Q: A phenylalanine on one helix of this anti-sigma factor from Rhodococcus meets two helices of an 81-residue minibinder. What surrounds it?

The target: MTTFDRSISTPLTRMAELTVPAVPSQLGVLRAVTRLGARQLRLSNDARADLVLAVDEAAGTLLGIARSPSSLSCTLEITTGEVFTAAVSATAREPLGPTTCSFEWFVLQALVDGVTVEQCPQVGNDNWSVRIVLEKALGTA

The starting binder: MSDDDDDDDDDEEDVEFYFKYFERRIEEIKAAAGGNPDLVKFFIDEFLAWILRRRDWFDAEDFRRLLKAYESFAEEVLKDQ

Structure prediction before any mutation:
């Protein structure tokens, strides 16, 4: 028996999910939603600002490679009391390049506790699905 | 009608958000460089490139304000070398 289940795993609570056009003028919407979500967390004001900056930086990075027209999707989640997760995704014309030593990567690593890039080519076209996942541990500050 | 709308500070306009970002950048550059002047210069140059890639995000006046803020930050950080 090899069922793939996580019935006992820590549950996720979705705090927000939104999709906006992939254009710079919509980053303010992502910042506002992230700011509202971060207000609910036990974090210092500086750490809350860091989350907003991290989402803005991740979304801005995706805008540099996003198809036109397309959308940015953002989800904010909490894993039961311990980890806040913001995931930003886009349909891109190319994958993100090497992530080492870039200023954008350095910035994200300094603002949050974990940064993961998930990307793969889409079937049947030249697009890429690209997702940047940001994690912030709660209760450590 | 008159300008008696006073709730704009909750919106935090794009340029003001990035001015707060500059202050944070100075702290992070100093920490990451660990007193190494070659790393300080590298991060200062990379920060300018970051700003220049976003030129189309701002009108000309806001972009000029960002560049002037960058120059002030860069001068201050490099003086500490």
């Amino acid at each position: 028996m090899t069922t793939f289940d996580r019935s006992i795993s820590t549950p996720l609570t979705r705090m927000a999910e939104l999709t906006v056009p992939a254009v710079p003028s919509q980053l303010g919407v992502l910042r506002a939603v992230t700011r509202l979500g971060a207000r609910q967390l036990r974090l210092s004001n500086d750490a809350r600002a860091d989350l907003v900056l991290a989402v803005d930086e991740a979304a801005g990075t995706l805008l540099g490679i996003a198809r036109s027209p397309s959308s940015l999707s953002c989800t904010l989640e909490i894993t039961t009391g311990e980890v806040f997760t913001a995931a930003v995704s886009a349909t891109a014309r190319e994958p993100l390049g090497p992530t080492t030593c870039s200023f954008e990567w350095f910035v994200l690593q300094a603002l949050v506790d974990g940064v993961t890039v998930e990307q793969c080519p889409q079937v049947g076209n030249d697009n890429w699905s690209v997702r940047i996942v940001l994690e912030k541990a709660l209760g450590t500050a | 009608m008159s300008d008696d709308d006073d709730d704009d500070d909750d919106d935090e306009e794009d340029v003001e958000f990035y001015f707060k970002y500059f202050e944070r950048r100075i702290e992070e550059i100093k920490a990451a460089a660990g007193g190494n002047p070659d790393l300080v210069k590298f991060f200062i140059d990379e920060f300018l490139a970051w700003i220049l890639r976003r030129r189309d995000w701002f009108d000309a006046e806001d972009f000029r304000r960002l560049l002037k803020a960058y120059e002030s930050f860069a001068e201050e950080v490099l003086k500490d070398q």

A: That is target F103, which forms a hydrophobic patch with F106, V107, A110 and L111. The site also has charged residues, including R31, R35, D50, E57 and E104. None of these binders has been made or tested, so all structures and binding effects are predictions.

Q: Each step mutates the parent sequence, the best design so far. Following E28I, how does the binder compare with the start?

A: It is predicted to bind far better and becomes the parent sequence. The glutamate on binder helix 1 only grazes target L111, while isoleucine packs against V107, A110 and L111. A nonpolar side chain probably suits this patch because it can be buried without stripping water from a charge.

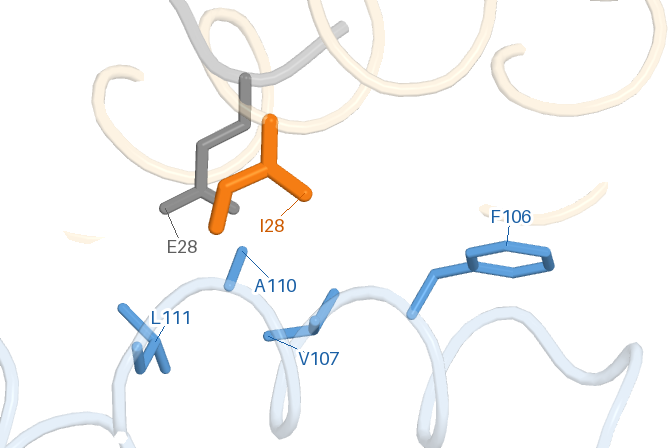
E28I, with the old side chain in gray, the new one in orange and target F106, V107, A110 and L111 in blue. Dashes in these pictures mark polar contacts in a single prediction; some don't hold up in repeat predictions, and the text doesn't count them.

Q: Should E12G, F17Q, I28L and R53K go into affinity maturation together?

A: No; predicted binding falls sharply. G12 loses the salt bridge to target R35, and Q17 trades packing against target R31, V52, L53 and D56 for a hydrogen bond to R35. L28 still reaches the hydrophobic patch, and K53 keeps the bridge to target E104. No single mutation can be blamed.

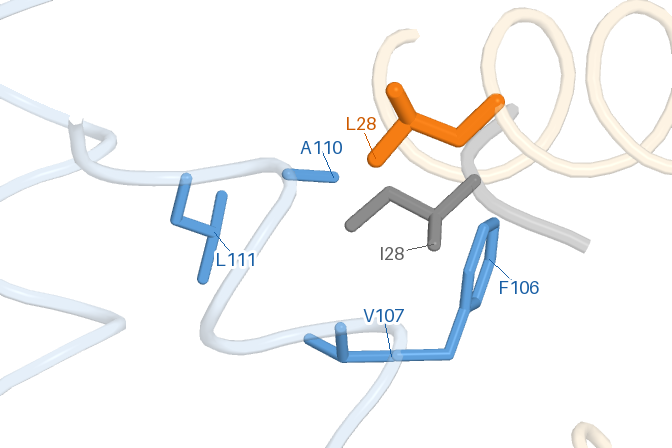
I28L beside target F106, V107, A110 and L111.

Q: Would F17Y be expected to raise or lower binding?

A: Lower it, most likely. Of the phenylalanine's target partners, tyrosine keeps only R31. Its added hydroxyl may fit poorly near the target's nonpolar V52 and L53.

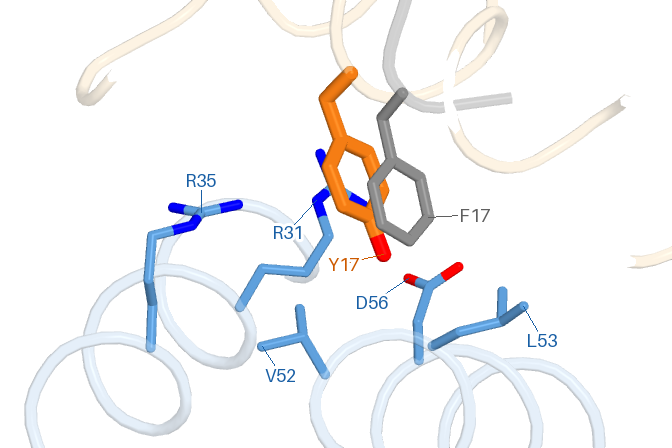
F17Y with target R31, R35, V52, L53 and D56.

Q: Any binding penalty from I29M?

A: None is predicted, and no bonus either, so I29 stays. Both side chains reach target F103 from helix 1 and seem to serve equally well.

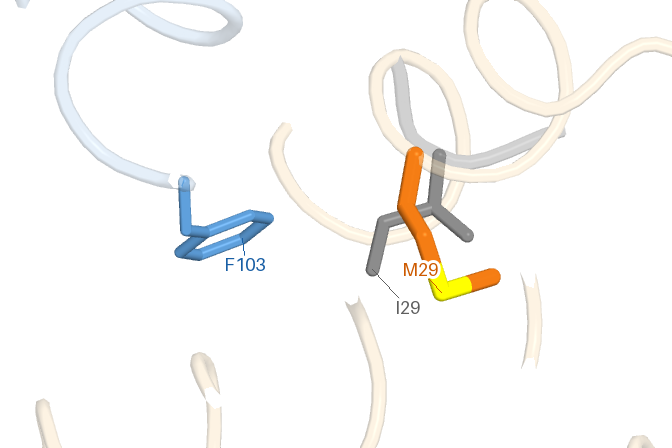
I29M next to target F103.

Q: True or false: R24E binds less tightly than the parent sequence.

A: True, as modelled. On helix 1, R24 pairs with target D50 and lies against L53 and L111. Glutamate keeps the L53 contact but puts a negative charge near D50, probably turning attraction into repulsion.

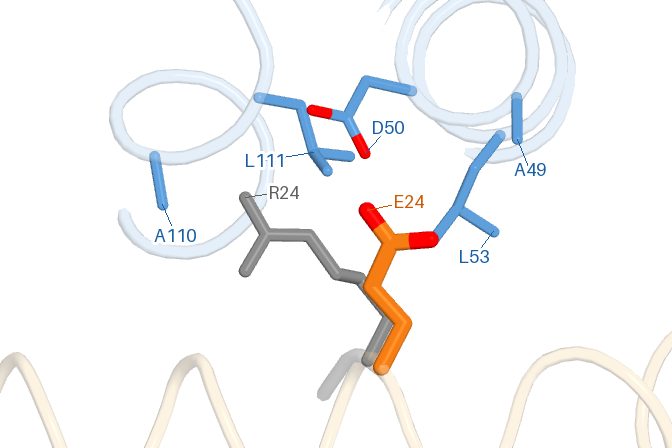
R24E with target D50, L53 and L111.

Q: How does the binder compare after E46K?

A: Predicted binding is comparable, and E46 stays. Either residue rests on target F103 from helix 2, which suggests that this contact depends little on charge.

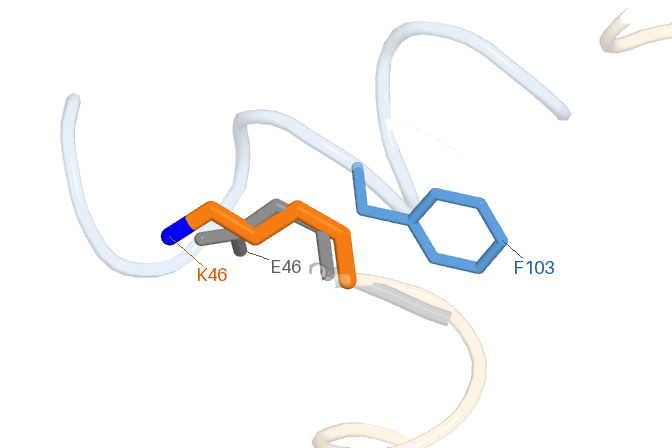
E46K beside target F103.

Q: Should the next step, D8H, D14E, E46K and R54N, be carried forward?

A: No; it lowers predicted binding, and the binder adopts a different pose. Loop residue H8 loses a salt bridge to target R39, and E14 loses one to target R31. K46 now pairs with target E104, and N54 hydrogen-bonds to target R31. With so much rearranged, the individual effects can't be separated.

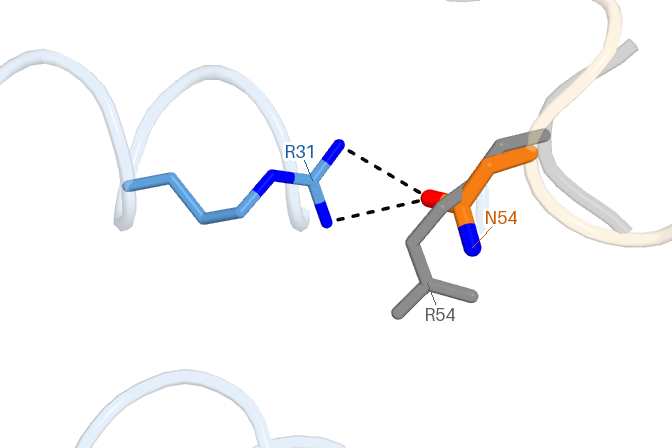
R54N near target R31, with the old binder laid onto the new pose.

Q: Would D14L raise or lower binding?

A: It is expected to lower it. The helix 1 aspartate forms a salt bridge with target R31, which leucine merely brushes. A new bridge from binder E13 to target R35 apparently doesn't make up for it.

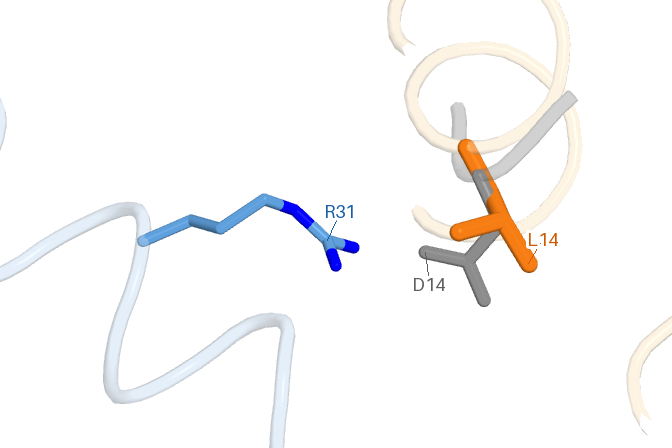
D14L beside target R31.

Q: Is there a penalty for R54S?

A: Yes, a large predicted one. On helix 2, R54 only skims target E57, G60, T61 and E104, and serine makes no lasting contact. Yet the pose shifts, and binder W50 loses its hold on target E57, F103 and E104. The arginine may help seat the helix, though its own light contacts don't explain so large a loss.

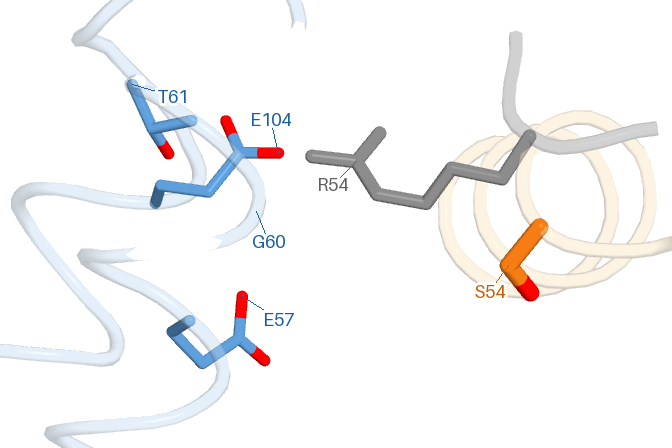
R54S with target E57, G60, T61 and E104.

Q: True or false: combining E12I, I28L, E46L and W50Y weakens binding.

A: False; computed binding is roughly equal, and the parent sequence stands. In a shifted pose, I12 loses the bridge to target R35 and L28 loses target A110. L46 adds target S102, Y50 keeps the tryptophan's partners, and binder E13 pairs with target R31. Gains and losses may cancel.

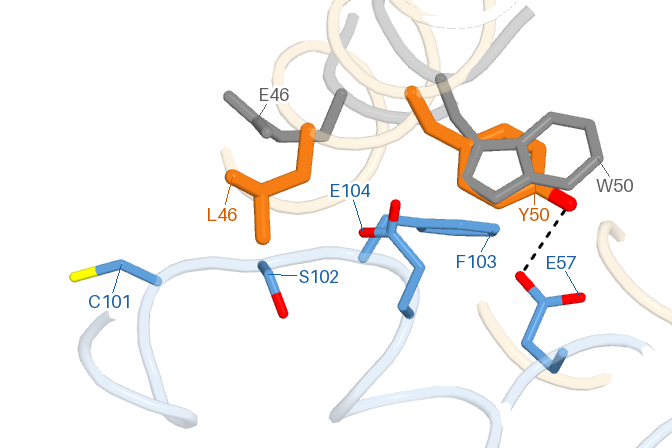
W50Y and E46L with target E57, S102, F103 and E104.

Q: Following W57Y, how does binding compare?

A: It is predicted to be worse. The helix 2 tryptophan spans target P24, L27, G60 and L63, while tyrosine reaches only P24 and L27. Binder F47 and W50 also come off target F103, so the cost may extend along the helix.

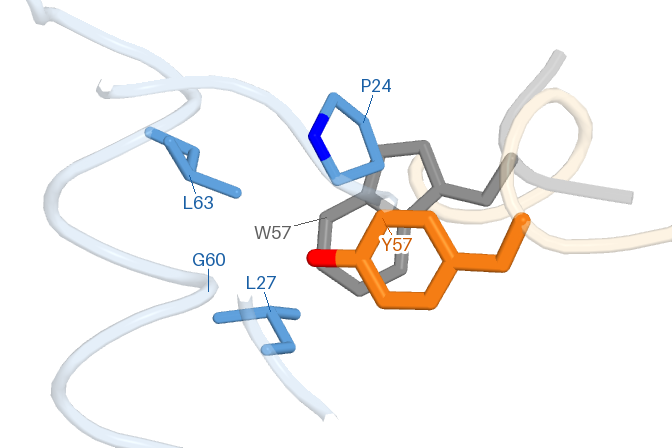
W57Y with target P24, L27, G60 and L63.

Q: Does F17I belong in affinity maturation?

A: No; it undermines modelled binding. Isoleucine gives up the ring's packing and only grazes target R31 and R35. Being hydrophobic seems insufficient here without phenylalanine's shape and reach.

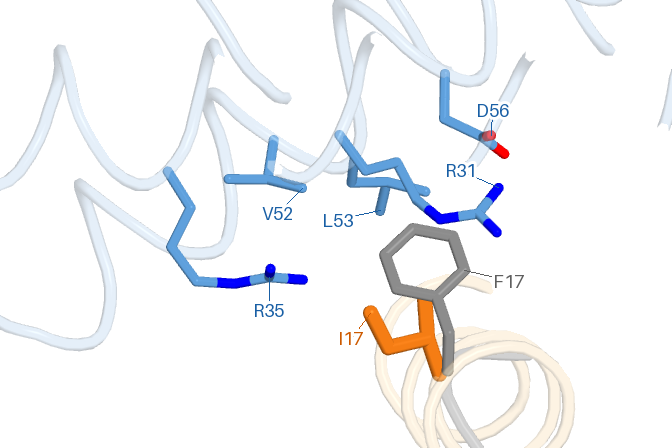
F17I with target R31, R35, V52, L53 and D56.

Q: Would D9M, F17E, R25A and W57F together raise or lower binding?

A: Lower it greatly, by prediction. E17 gains salt bridges to target R31 and R35 but leaves V52, L53 and D56. A25 loses the arginine's bridge to target E57 and its packing against F103 and V107. These losses are the likeliest causes, since F57 keeps the tryptophan's contacts and loop position 9 stays off the target.

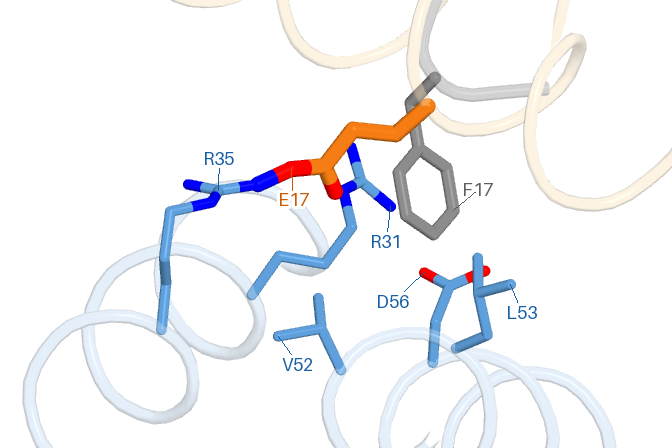
F17E with target R31, R35, V52, L53 and D56.

Q: Any penalty from W50Q?

A: None; it's a predicted bonus, and it joins the parent sequence. On helix 2, glutamine keeps the hydrogen bond to target E57 and the contact with F103, and it replaces packing against E104 with a hydrogen bond. An amide may suit these two carboxylates better than a bulky ring does.

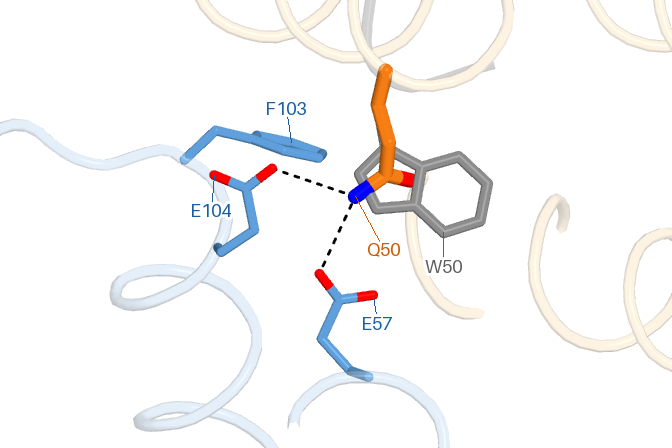
W50Q with target E57, F103 and E104.

Q: True or false: adding D11E, R25Y, E46V and W57R makes it bind less tightly.

A: True; predicted binding is far weaker. R57 loses target G60 and L63 and brings a positive charge near R31. Y25 lies against target F103 and V107 but forfeits the bridge to E57, and binder Q50 loses its hydrogen bond there too. E11 makes no lasting contact, and V46 still meets target F103. Positions 25 and 57 are the suspects, though neither is isolated.

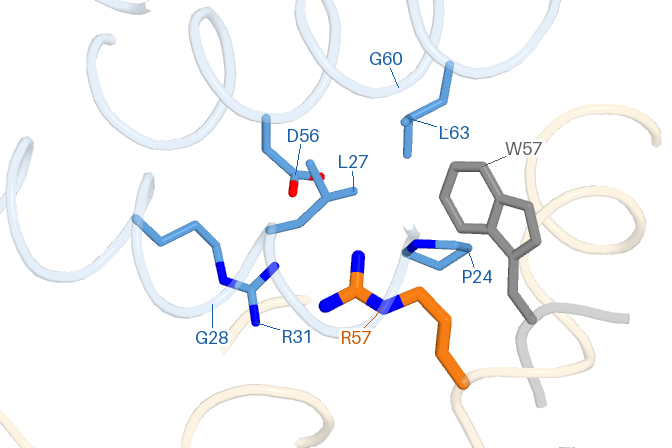
W57R with target P24, L27, R31, G60 and L63.

Q: How does a step with D11E, F17Q, F42I and F43L compare?

A: It is expected to bind worse. The pose shifts, and Q17 again swaps packing for a hydrogen bond to target R35. On helix 2, L43 keeps target F106 but loses F103, while neither I42 nor helix 1's E11 holds a contact. This fits the earlier losses at position 17, though other mutations may contribute.

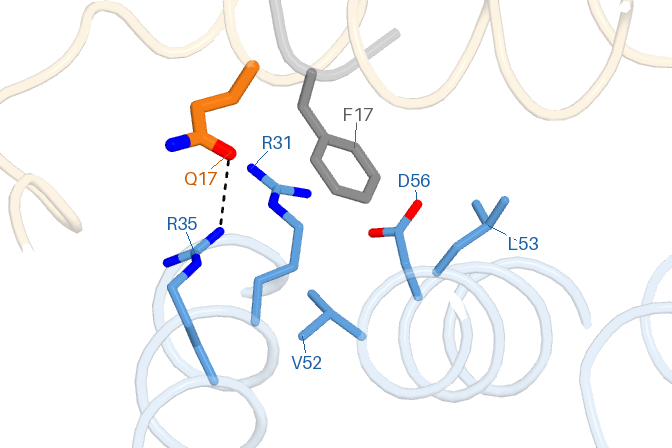
F17Q with target R31, R35, V52, L53 and D56.

Q: Should Y21G, R25K, F63Y and Y70F go into affinity maturation?

A: Yes; they boost predicted binding greatly, and all are kept. G21 nearly lets go of target L53, while K25 keeps the bridge to target E57 and adds packing against F103 and V107. Binder E13 pairs with target R35, and binder Y18 gains a hydrogen bond and packing with target R31. Y63 and F70, on helix 3, stay off the interface. Removing the bulky Y21 may let helix 1 settle better, but the credit belongs to the group.

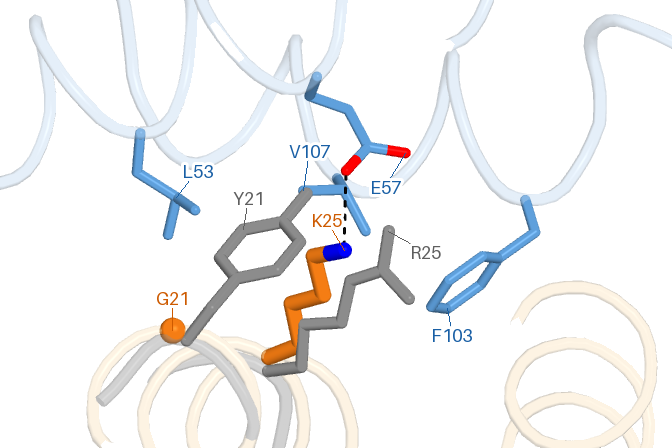
R25K and Y21G with target L53, E57, F103 and V107.

Q: Which design is best overall?

A: The one carrying Y21G, R25K, E28I, W50Q, F63Y and Y70F. It is predicted to bind far better than the start, with a confidently modelled interface.

Its sequence: MSDDDDDDDDDEEDVEFYFKGFERKIEIIKAAAGGNPDLVKFFIDEFLAQILRRRDWFDAEDYRRLLKAFESFAEEVLKDQ

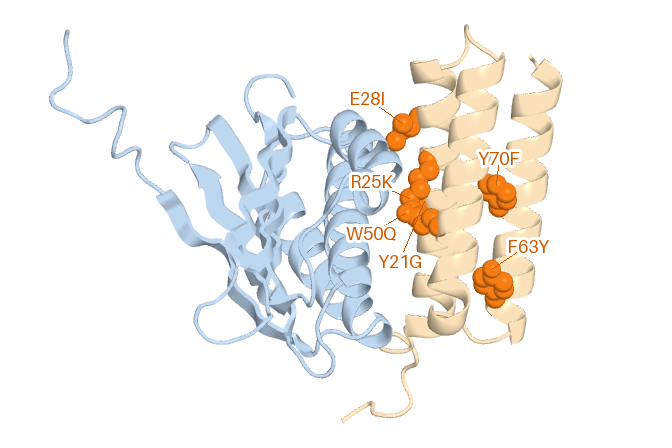
The final complex, with the target pale blue, the binder pale orange and side chains that differ from the start as orange spheres.

Q: What does this target want from a binder?

A: The predictions favor nonpolar side chains in three places: isoleucine at 28 on the patch around target A110 and L111, phenylalanine at 17 against target V52 and L53, and tryptophan at 57 over target P24, L27 and G60. Binder I29, F43 and F47 gather around target F103.

Around these, they favor complementary polar partners: binder D14 for target R31, R24 for target D50, K25 and R54 for target E57, and Q50 for target E57 and E104. Methionine at 29 and lysine at 46 are tolerated without predicted gain.

They argue against replacing F17, cutting R54 down to serine, putting tyrosine at 57, leaving glutamate at 28, giving up the D14 salt bridge, or placing like charges beside target D50 or R31.